Researcher: What is the target, and what are we starting from?

Modeller: The target is a HEAT repeat domain-containing protein from an unclassified member of the Deltaproteobacteria. HEAT repeats are pairs of helices stacked into an elongated scaffold.

Target sequence: MGQAEVQAFETSLIRDEERAVELAQRLTPEELFPLLTKYAKPVHPFGTRERVLGCLSQSEDERAVELLVTFLTPLATNDELRAQAAAVLADRNCGPVADELFDIIGRDVHRLLQLAPTLIGLSRAGGSRCRATLEGLRADLATLNAMTDAALEELEVIA

The binder is a 63-residue minibinder.

Starting design: MREKTRKSYEKAAEDAMLGVYLYMGGTEEEFAKLSPEEKREVLKFSPPARFLYDFIQKRLDAS

Here is the predicted structure of the unmutated complex.
């Protein structure tokens, strides 16, 4: 009965099949989230984790937000999946996970500030590669500053 | 969406494309001469920048 649909869904996560998101919609949250939690873990292949992310992007359940945050850890998740998870979270009410998000962002910012003196060390190396790296970094920092400005401005509208 | 917020998002999208171009060894002067289509093609080389860009466009379109 429902066990056959649960097994079909689990199989779709493991195999490279396009049906995982569709099959997920046939399951109750109580059937769905134990499997999404299981297969979100970093030990699983990129394709399986990508399909889990696809299912999470379509779920309105509060558990989806909590699980999406687990994809943001930089050591456990490649850059593509992390960026995709961040984009999905941007459309959600992140209040339930705000402390976790503040912690993740704060750790990344703190680590960058610790490395700031090495930017001067890079300038001593010279050459076109060092220039490209420093100019690219400056553009990335400008991007983050602009996104922060947008976020602060959206807060003004809400308030 | 307020005009200043729209400008902030537009700047973030432009800088995301520029950052990828610069990391690839290009120059800001070269980037400025690219067409809008050519700028967007730069994002193929950075999935994180591509996802950020797509989010920004979605936000701008929803306003």
């Amino acid at each position: 009965m429902g066990q056959a649909e649960v097994q079909a869904f689990e199989t779709s996560l493991i195999r490279d099949e396009e049906r995982a998101v569709e099959l997920a919609q046939r399951l109750t949250p109580e059937e769905l989230f134990p499997l999404l939690t299981k297969y979100a873990k970093p030990v699983h292949p990129f394709g399986t984790r990508e399909r889990v992310l696809g299912c999470l992007s379509q779920s309105e359940d509060e558990r989806a937000v909590e699980l999406l945050v687990t994809f943001l850890t930089p050591l456990a998740t490649n850059d593509e999946l992390r960026a995709q998870a961040a984009a999905v979270l941007a459309d959600r009410n992140c209040g339930p996970v705000a402390d976790e998000l503040f912690d993740i962002i704060g750790r990344d910012v703190h680590r960058l500030l610790q490395l700031a003196p090495t930017l001067i060390g890079l300038s001593r190396a010279g050459g076109s590669r060092c220039r490209a790296t420093l100019e690219g970094l400056r553009a990335d920092l400008a991007t983050l500053n602009a996104m922060t400005d947008a976020a602060l401005e959206e807060l003004e509208v809400i308030a | 969406m307020r005009e200043k917020t729209r400008k902030s998002y537009e700047k973030a999208a432009e800088d995301a494309m520029l950052g990828v171009y610069l990391y690839m060894g290009g120059t800001e002067e070269e980037f400025a001469k690219l067409s809008p289509e050519e700028k967007r093609e730069v994002l193929k080389f950075s999935p994180p920048a591509r996802f950020l860009y797509d989010f920004i466009q979605k936000r701008l379109d929803a306003s």

Researcher: How does the starting design sit on the target?

Modeller: That is unresolved. The modelling settles on no placement it can trust, so no contact can be assigned to any binder residue yet. Everything here is computed, structures and outcomes alike: a change in binding is a forecast, not a measurement.

Researcher: Trial 1 is A16V, in helix 1 of the binder. Is it beneficial, detrimental or neutral?

Modeller: With no reliable placement, A16 has no known contact to lose. The predicted label is neutral, so the starting design remains the current lead. V16 has no dependable contacts either. Valine is only slightly larger than alanine and equally nonpolar, which may be why little changes.

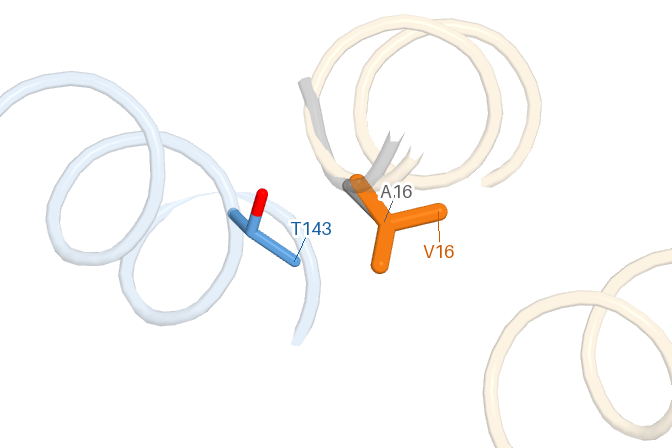
A16V, with the old side chain in gray, the new one in orange and the target's T143 in blue. Each close-up shows one of several predicted models, with close polar atoms joined by dashes; the text goes by what most predictions agree on, which may be fewer bonds.

Researcher: Trial 2 is G19Q, one turn further along helix 1. What does it do to binding?

Modeller: G19 has no assignable contact in the current lead. The mutation is predicted to impair binding, and it is dropped. Q19 gains no trustworthy placement, so the contacts don't explain the loss. Glutamine does add a long polar side chain where there was none, and that bulk may be unwelcome.

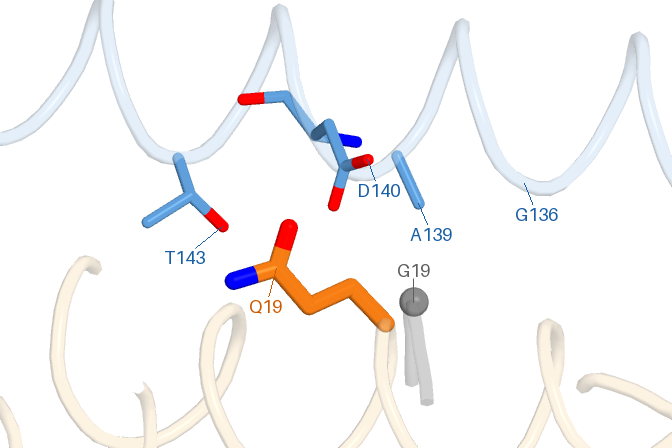
G19Q, drawn with the target's G136, A139, D140 and T143.

Researcher: Trial 3 is Y23F, near the end of helix 1. It removes only a hydroxyl. Is it worth pursuing for binding?

Modeller: Y23's partners are unknown too, as the lead still lacks a settled pose. Not for binding: the prediction is essentially unchanged, and Y23 stays. F23 shows no reliable contacts. The aromatic ring survives the swap, which may account for the small effect.

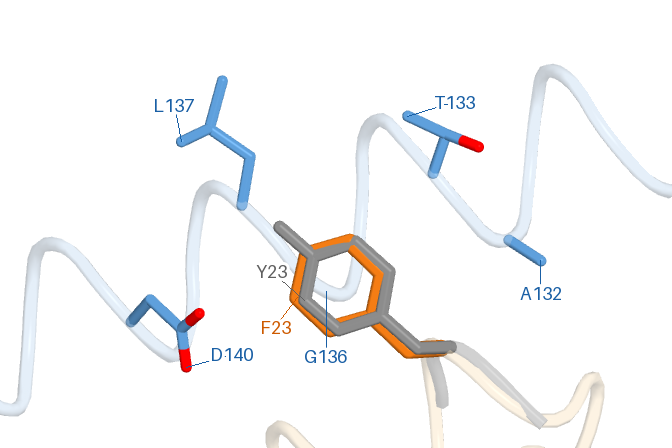
Y23F, drawn with the target's A132, T133, G136, L137 and D140.

Researcher: Trial 4 is D15F, mid-helix 1, trading an acid for a large aromatic. How does affinity respond?

Modeller: D15 has no contact that can be named beforehand. Predicted affinity increases by a large margin, and D15F becomes the current lead. The complex now has a placement the modelling can support, with F15 lying against the target's A142 and T143. The likely reason is that a nonpolar ring suits this uncharged patch better than a negative charge does.

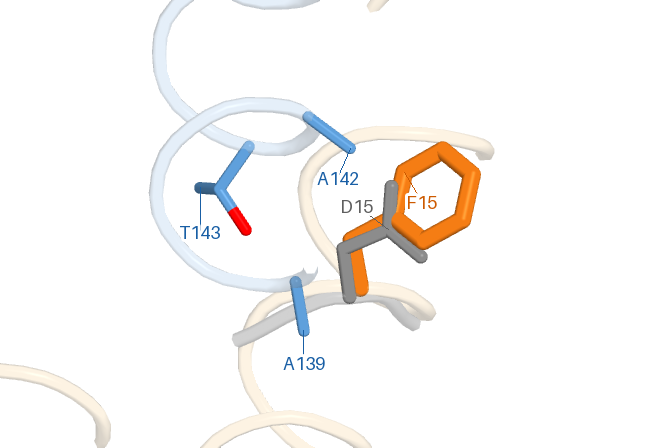
D15F, drawn with the target's A139, A142 and T143.

Researcher: With contacts now visible, trial 5 is R59Y in helix 4. Beneficial, detrimental or neutral?

Modeller: In the current lead, R59 forms a salt bridge with the target's E154. The predicted label is detrimental, so R59 stays. Y59 only grazes D91. Elsewhere, T5 now meets E154 and F55 meets A87, but P47 and P48 let go of E80 and A83. Tyrosine has no charge, so it cannot replace the salt bridge, and that probably matters.

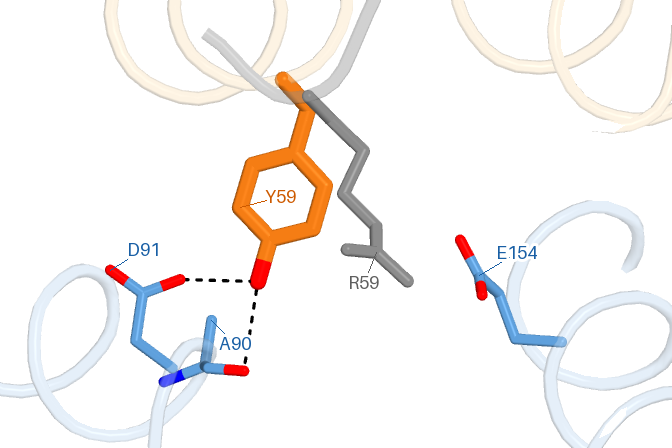
R59Y, drawn with the target's A90, D91 and E154.

Researcher: Trial 6 is L52R, also in helix 4. What does it do to binding?

Modeller: L52 rests against the target's M147. The mutation is predicted to impair binding, and the lead keeps its leucine. R52 makes only slight contact with D140. The binder's Y9 and A12 also come away from M147, and L18 leaves A139. F51 and F55 reach A87 and R59 pairs with D91, without making up the difference. A charged side chain is probably a poor substitute for a nonpolar one beside methionine.

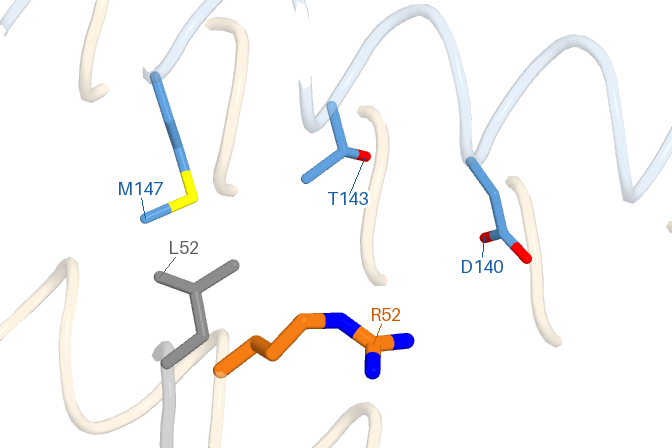
L52R, drawn with the target's D140, T143 and M147.

Researcher: Trial 7 is T5N, near the start of helix 1. Is it worth pursuing for binding?

Modeller: T5 touches the target's A150 and hydrogen-bonds to E153. No, the variant is predicted to bind worse, and it is set aside. N5 leans on E153 and bonds to it through its own backbone, but contact with A150 is gone, as is L18's with A139. Asparagine lacks threonine's methyl group, so it may suit the alanine less well.

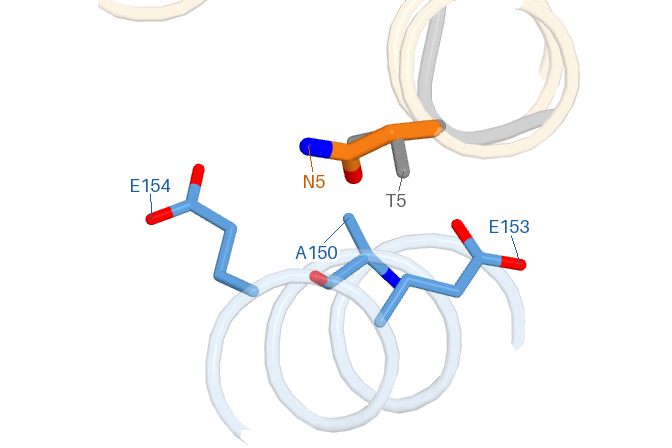
T5N, drawn with the target's A150, E153 and E154.

Researcher: Trial 8 stays at that position with T5H. What happens to affinity?

Modeller: The lead still has T5 against A150 and bonded to E153. Predicted affinity decreases, and by a large margin, so threonine stays. The modelling no longer offers a dependable placement, leaving no new contacts to read. Histidine is much bulkier than threonine, and the space here may not allow it.

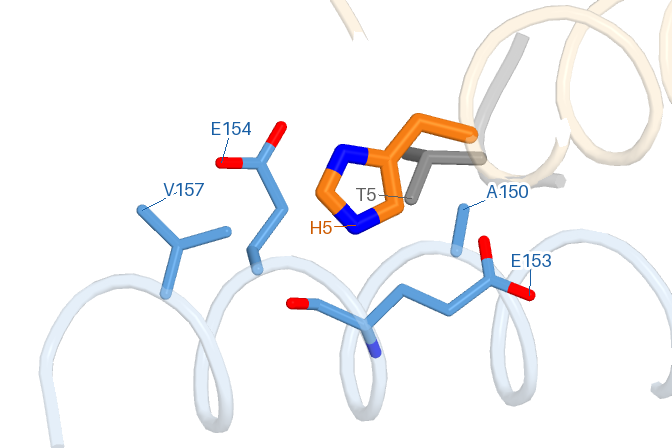
T5H, drawn with the target's A150, E153, E154 and V157.

Researcher: Trial 9 joins two mutations, Y9E + R59K, in helices 1 and 4. Beneficial, detrimental or neutral?

Modeller: Y9 lies against the target's M147, A150 and E154 and hydrogen-bonds to E154, while R59 has its salt bridge with E154. The predicted label is strongly detrimental, and neither mutation is kept. The reliable pose disappears. Y9E removes an aromatic ring from a largely nonpolar contact, which may be the trouble, but the pair alone cannot show how the blame divides.

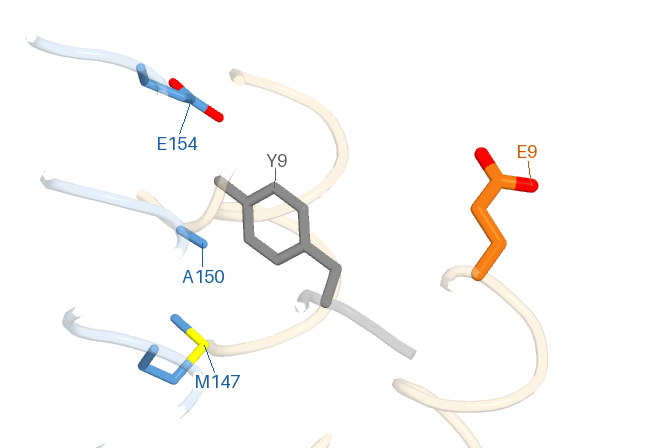
Y9E laid onto the earlier design's pose, drawn with the target's M147, A150 and E154.

Researcher: Trial 10 is another pair in helix 1, S8H + Y23R. What does it do to binding?

Modeller: S8 touches the target's D149 and A150 and hydrogen-bonds to E153. Y23 lies against T133, G136 and D140, with hydrogen bonds to D140 and to the backbone of L137. Together the mutations are predicted to enhance binding, a plain gain, and both enter the current lead. H8 keeps D149 and A150 but loses the bond to E153. R23 keeps G136 and forms a salt bridge with D140. The binder's K4 switches its salt bridge from E156 to E153. Arginine's positive charge opposite D140 is a plausible contributor, though the two changes aren't separated.

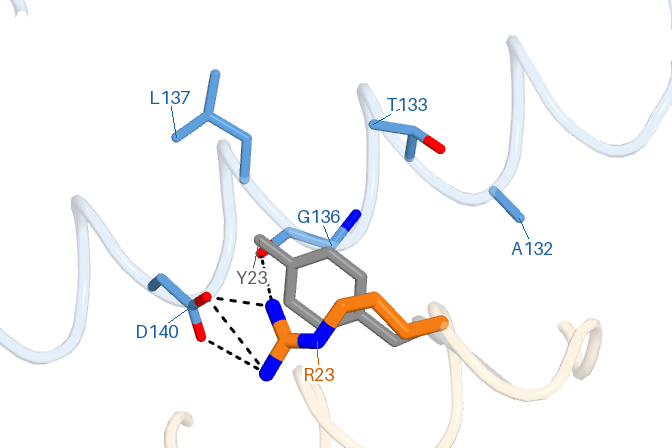
Y23R, drawn with the target's A132, T133, G136, L137 and D140.

Researcher: Trial 11 is A49H, at the start of helix 4. Is it worth pursuing for binding?

Modeller: A49 has no lasting contact with the target. Yes, it is predicted to bind far better, and A49H joins the current lead. H49 hydrogen-bonds to the target's D140. Around it, T5 meets E154, F55 meets A87 and R59 now pairs with D91, while Y9 stops resting against E154 and P47 and P48 leave E80 and D79. A polar side chain that can reach an acid is the likely advantage over alanine.

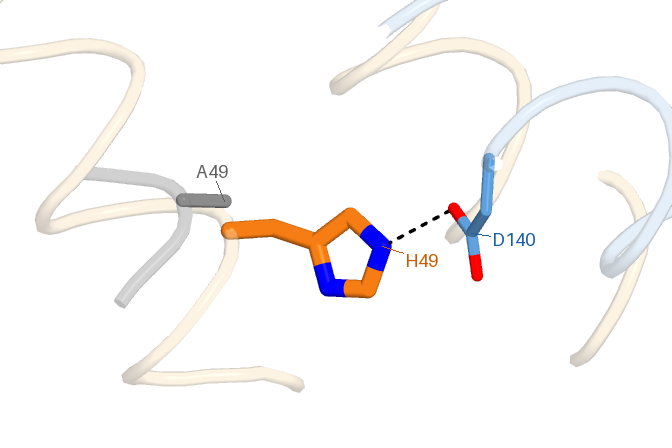
A49H, drawn with the target's D140.

Researcher: Trial 12 is R2K + A16R, the first in the loop before helix 1, the second within that helix. How does affinity respond?

Modeller: R2 forms a salt bridge with the target's E153 and lies against V157. A16 offers only a hydrogen bond from its backbone to T143. Predicted affinity decreases sharply, and both mutations are dropped. K2 keeps V157 but loses the salt bridge. R16 keeps the backbone bond, touches T143 and adds a salt bridge with D140. L18 gains A139 and T5 loses E154. These contacts don't account for so large a drop, and the pair leaves the responsible change unknown.

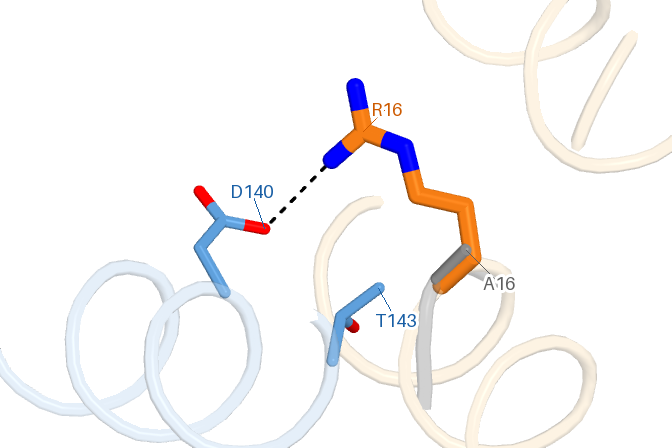
A16R, drawn with the target's D140 and T143.

Researcher: Trial 13 is G19Q + H49M, so G19Q returns in a different background. Beneficial, detrimental or neutral?

Modeller: G19 makes only light contact with the target's G136, A139 and D140, and H49 has its hydrogen bond to D140. The predicted label is strongly detrimental, and the lead is unchanged. Neither new residue has a placement to rely on. Methionine's side chain cannot stand in for histidine's hydrogen bond, which may contribute, but the two mutations aren't told apart.

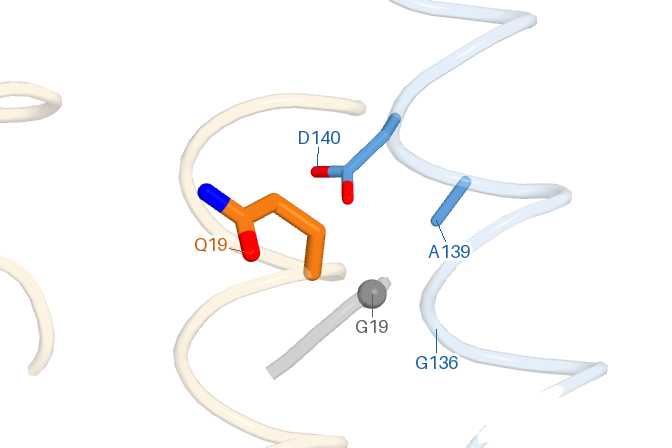
G19Q, drawn with the target's G136, A139 and D140.

Researcher: Trial 14 is Y9R, alone this time. What does it do to binding?

Modeller: Y9 lies against the target's M147 and A150 and hydrogen-bonds to E154. The mutation is predicted to impair binding severely, so Y9 stays. No trustworthy pose remains. Arginine's charge is opposite to that of E154, yet this doesn't rescue the design. Losing the aromatic ring beside M147 and A150 is the likelier problem, and it would fit Y9E as well.

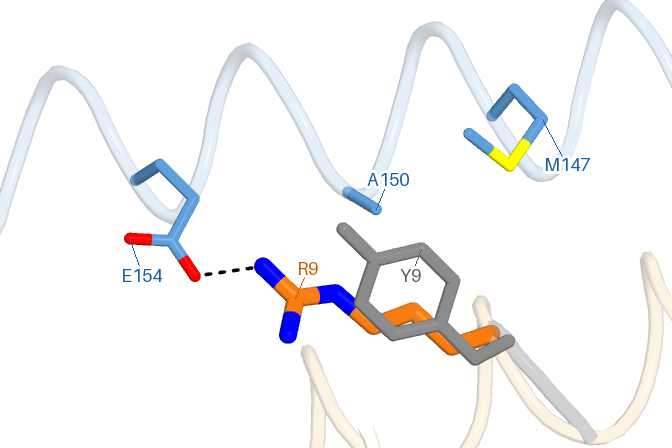
Y9R, drawn with the target's M147, A150 and E154.

Researcher: Trial 15 pairs A16R with L52F, in helices 1 and 4. Is it worth pursuing for binding?

Modeller: A16 has its backbone bond to T143, and L52 rests against M147. No, it is predicted to bind far worse, and neither mutation is adopted. R16 again pairs with D140, touches T143 and keeps the backbone bond, while F52 reaches both T143 and M147. L18, L22 and P48 gain A139, G136 and D79. Against that, H49 loses its bond to D140, T5 leaves E154 and F55 leaves A87. The lost histidine bond may play a part, but the share of each mutation is unknown.

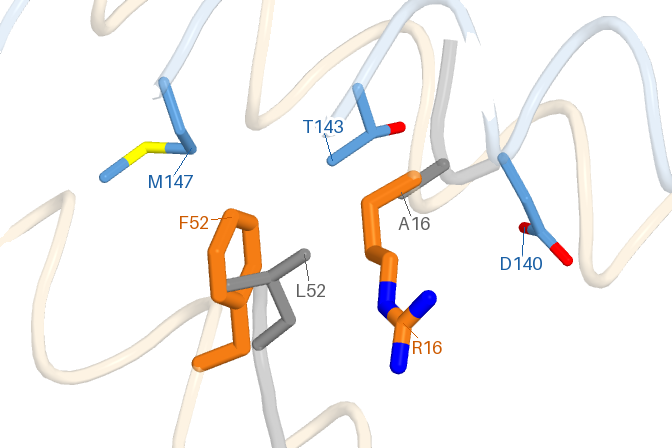
A16R + L52F, drawn with the target's D140, T143 and M147.

Researcher: Trial 16 is F51K in helix 4, facing acids. What happens to affinity?

Modeller: F51 lies against the target's D79, E80 and A83. Predicted affinity decreases, and phenylalanine stays. K51 still touches E80 and A83 but not D79, and no salt bridge appears. T5 also loses E154. Lysine gives up the broad nonpolar ring, and its charge apparently doesn't compensate.

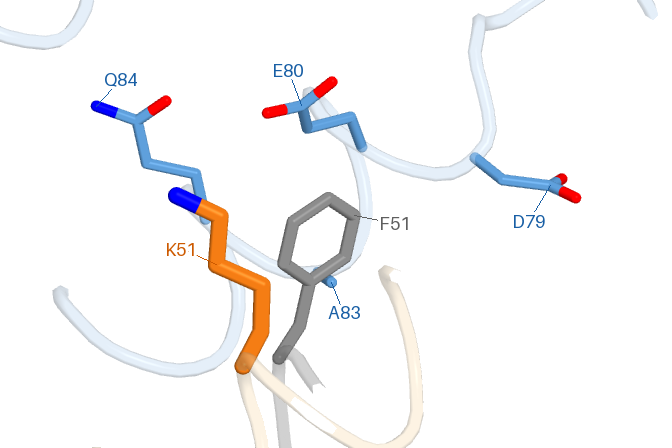
F51K, drawn with the target's D79, E80, A83 and Q84.

Researcher: Trial 17 is R2L + R59N, which removes two positive charges. Beneficial, detrimental or neutral?

Modeller: R2 has its salt bridge with E153 and its contact with V157, and R59 has its salt bridge with D91. The predicted label is detrimental, and both arginines stay. L2 keeps only V157, and N59 holds nothing steadily. P47 gains E80 and F51 gains Q84. Losing two charge pairs is the probable cause, though the cost of each is not resolved.

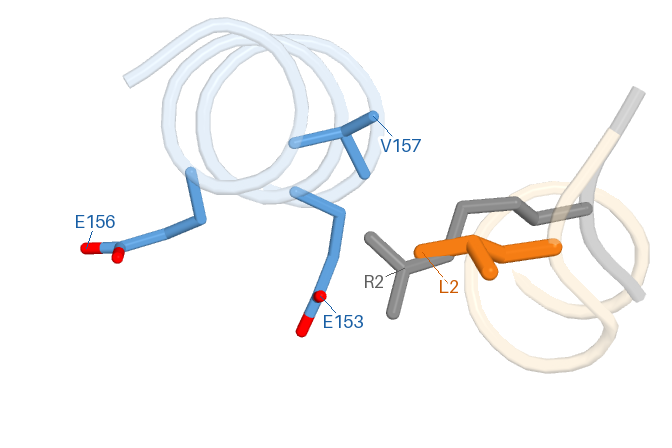
R2L, drawn with the target's E153, E156 and V157.

Researcher: Trial 18 is R59K by itself. What does it do to binding?

Modeller: R59 forms the salt bridge with D91. The mutation is predicted to leave binding about unchanged, so arginine stays by default. K59 makes only faint contact with D91. It does keep the positive charge near the acid, which may be enough.

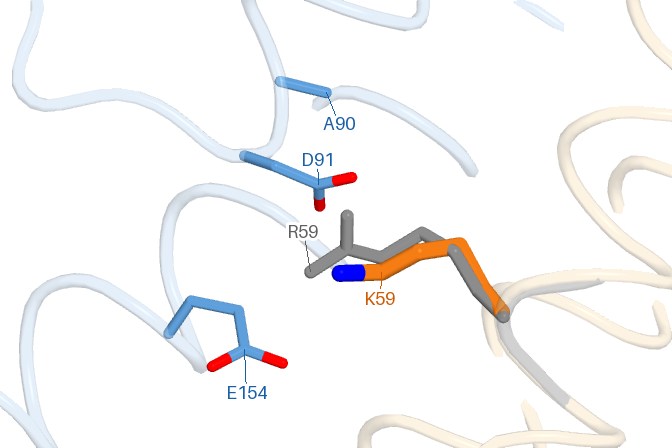
R59K, drawn with the target's A90, D91 and E154.

Researcher: Which design is the overall best, then?

Modeller: It is the lead set at trial 11, carrying S8H + D15F + Y23R + A49H. It is predicted to bind far better than the starting design, with a confident modelled interface.

Final design: MREKTRKHYEKAAEFAMLGVYLRMGGTEEEFAKLSPEEKREVLKFSPPHRFLYDFIQKRLDAS

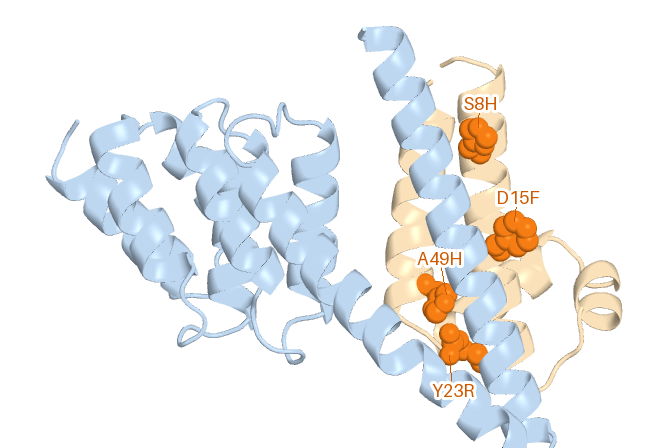
The whole final complex, with the target in pale blue, the binder in pale orange and the side chains that differ from the start as orange spheres.

Researcher: What does this target want from a binder?

Modeller: The predictions favor a nonpolar core ringed by positive and polar groups, spread over helices 1 and 4. In the core, position 15 wants an aromatic such as phenylalanine against A142 and T143, and position 9 wants tyrosine beside M147 and A150. Position 52 favors leucine over arginine at M147, and position 51 favors phenylalanine over lysine near A83.

Around that core, the target's acids reward suitable partners. Histidine at 49 reaches D140, a clear predicted gain over alanine. Arginine at 23 also pairs with D140, but it arrived with S8H, so its own share is uncertain. Position 59 seems to need a positive charge near D91, with lysine about as good as arginine. Arginine at 2 pairs with E153, though its replacements were only tried alongside other mutations.

Researcher: And what should a designer avoid?

Modeller: Avoid swapping the core's nonpolar side chains for charged ones, even where an acid lies nearby. Keep threonine at 5, where asparagine is predicted to be worse and histidine much worse. Leave glycine at 19, since glutamine looks harmful alone and also fails alongside H49M. Be wary of arginine at 16: both pairs containing it fare far worse despite its new salt bridge, though neither proves it is the cause. An extra contact with an acid is no guarantee of better predicted binding.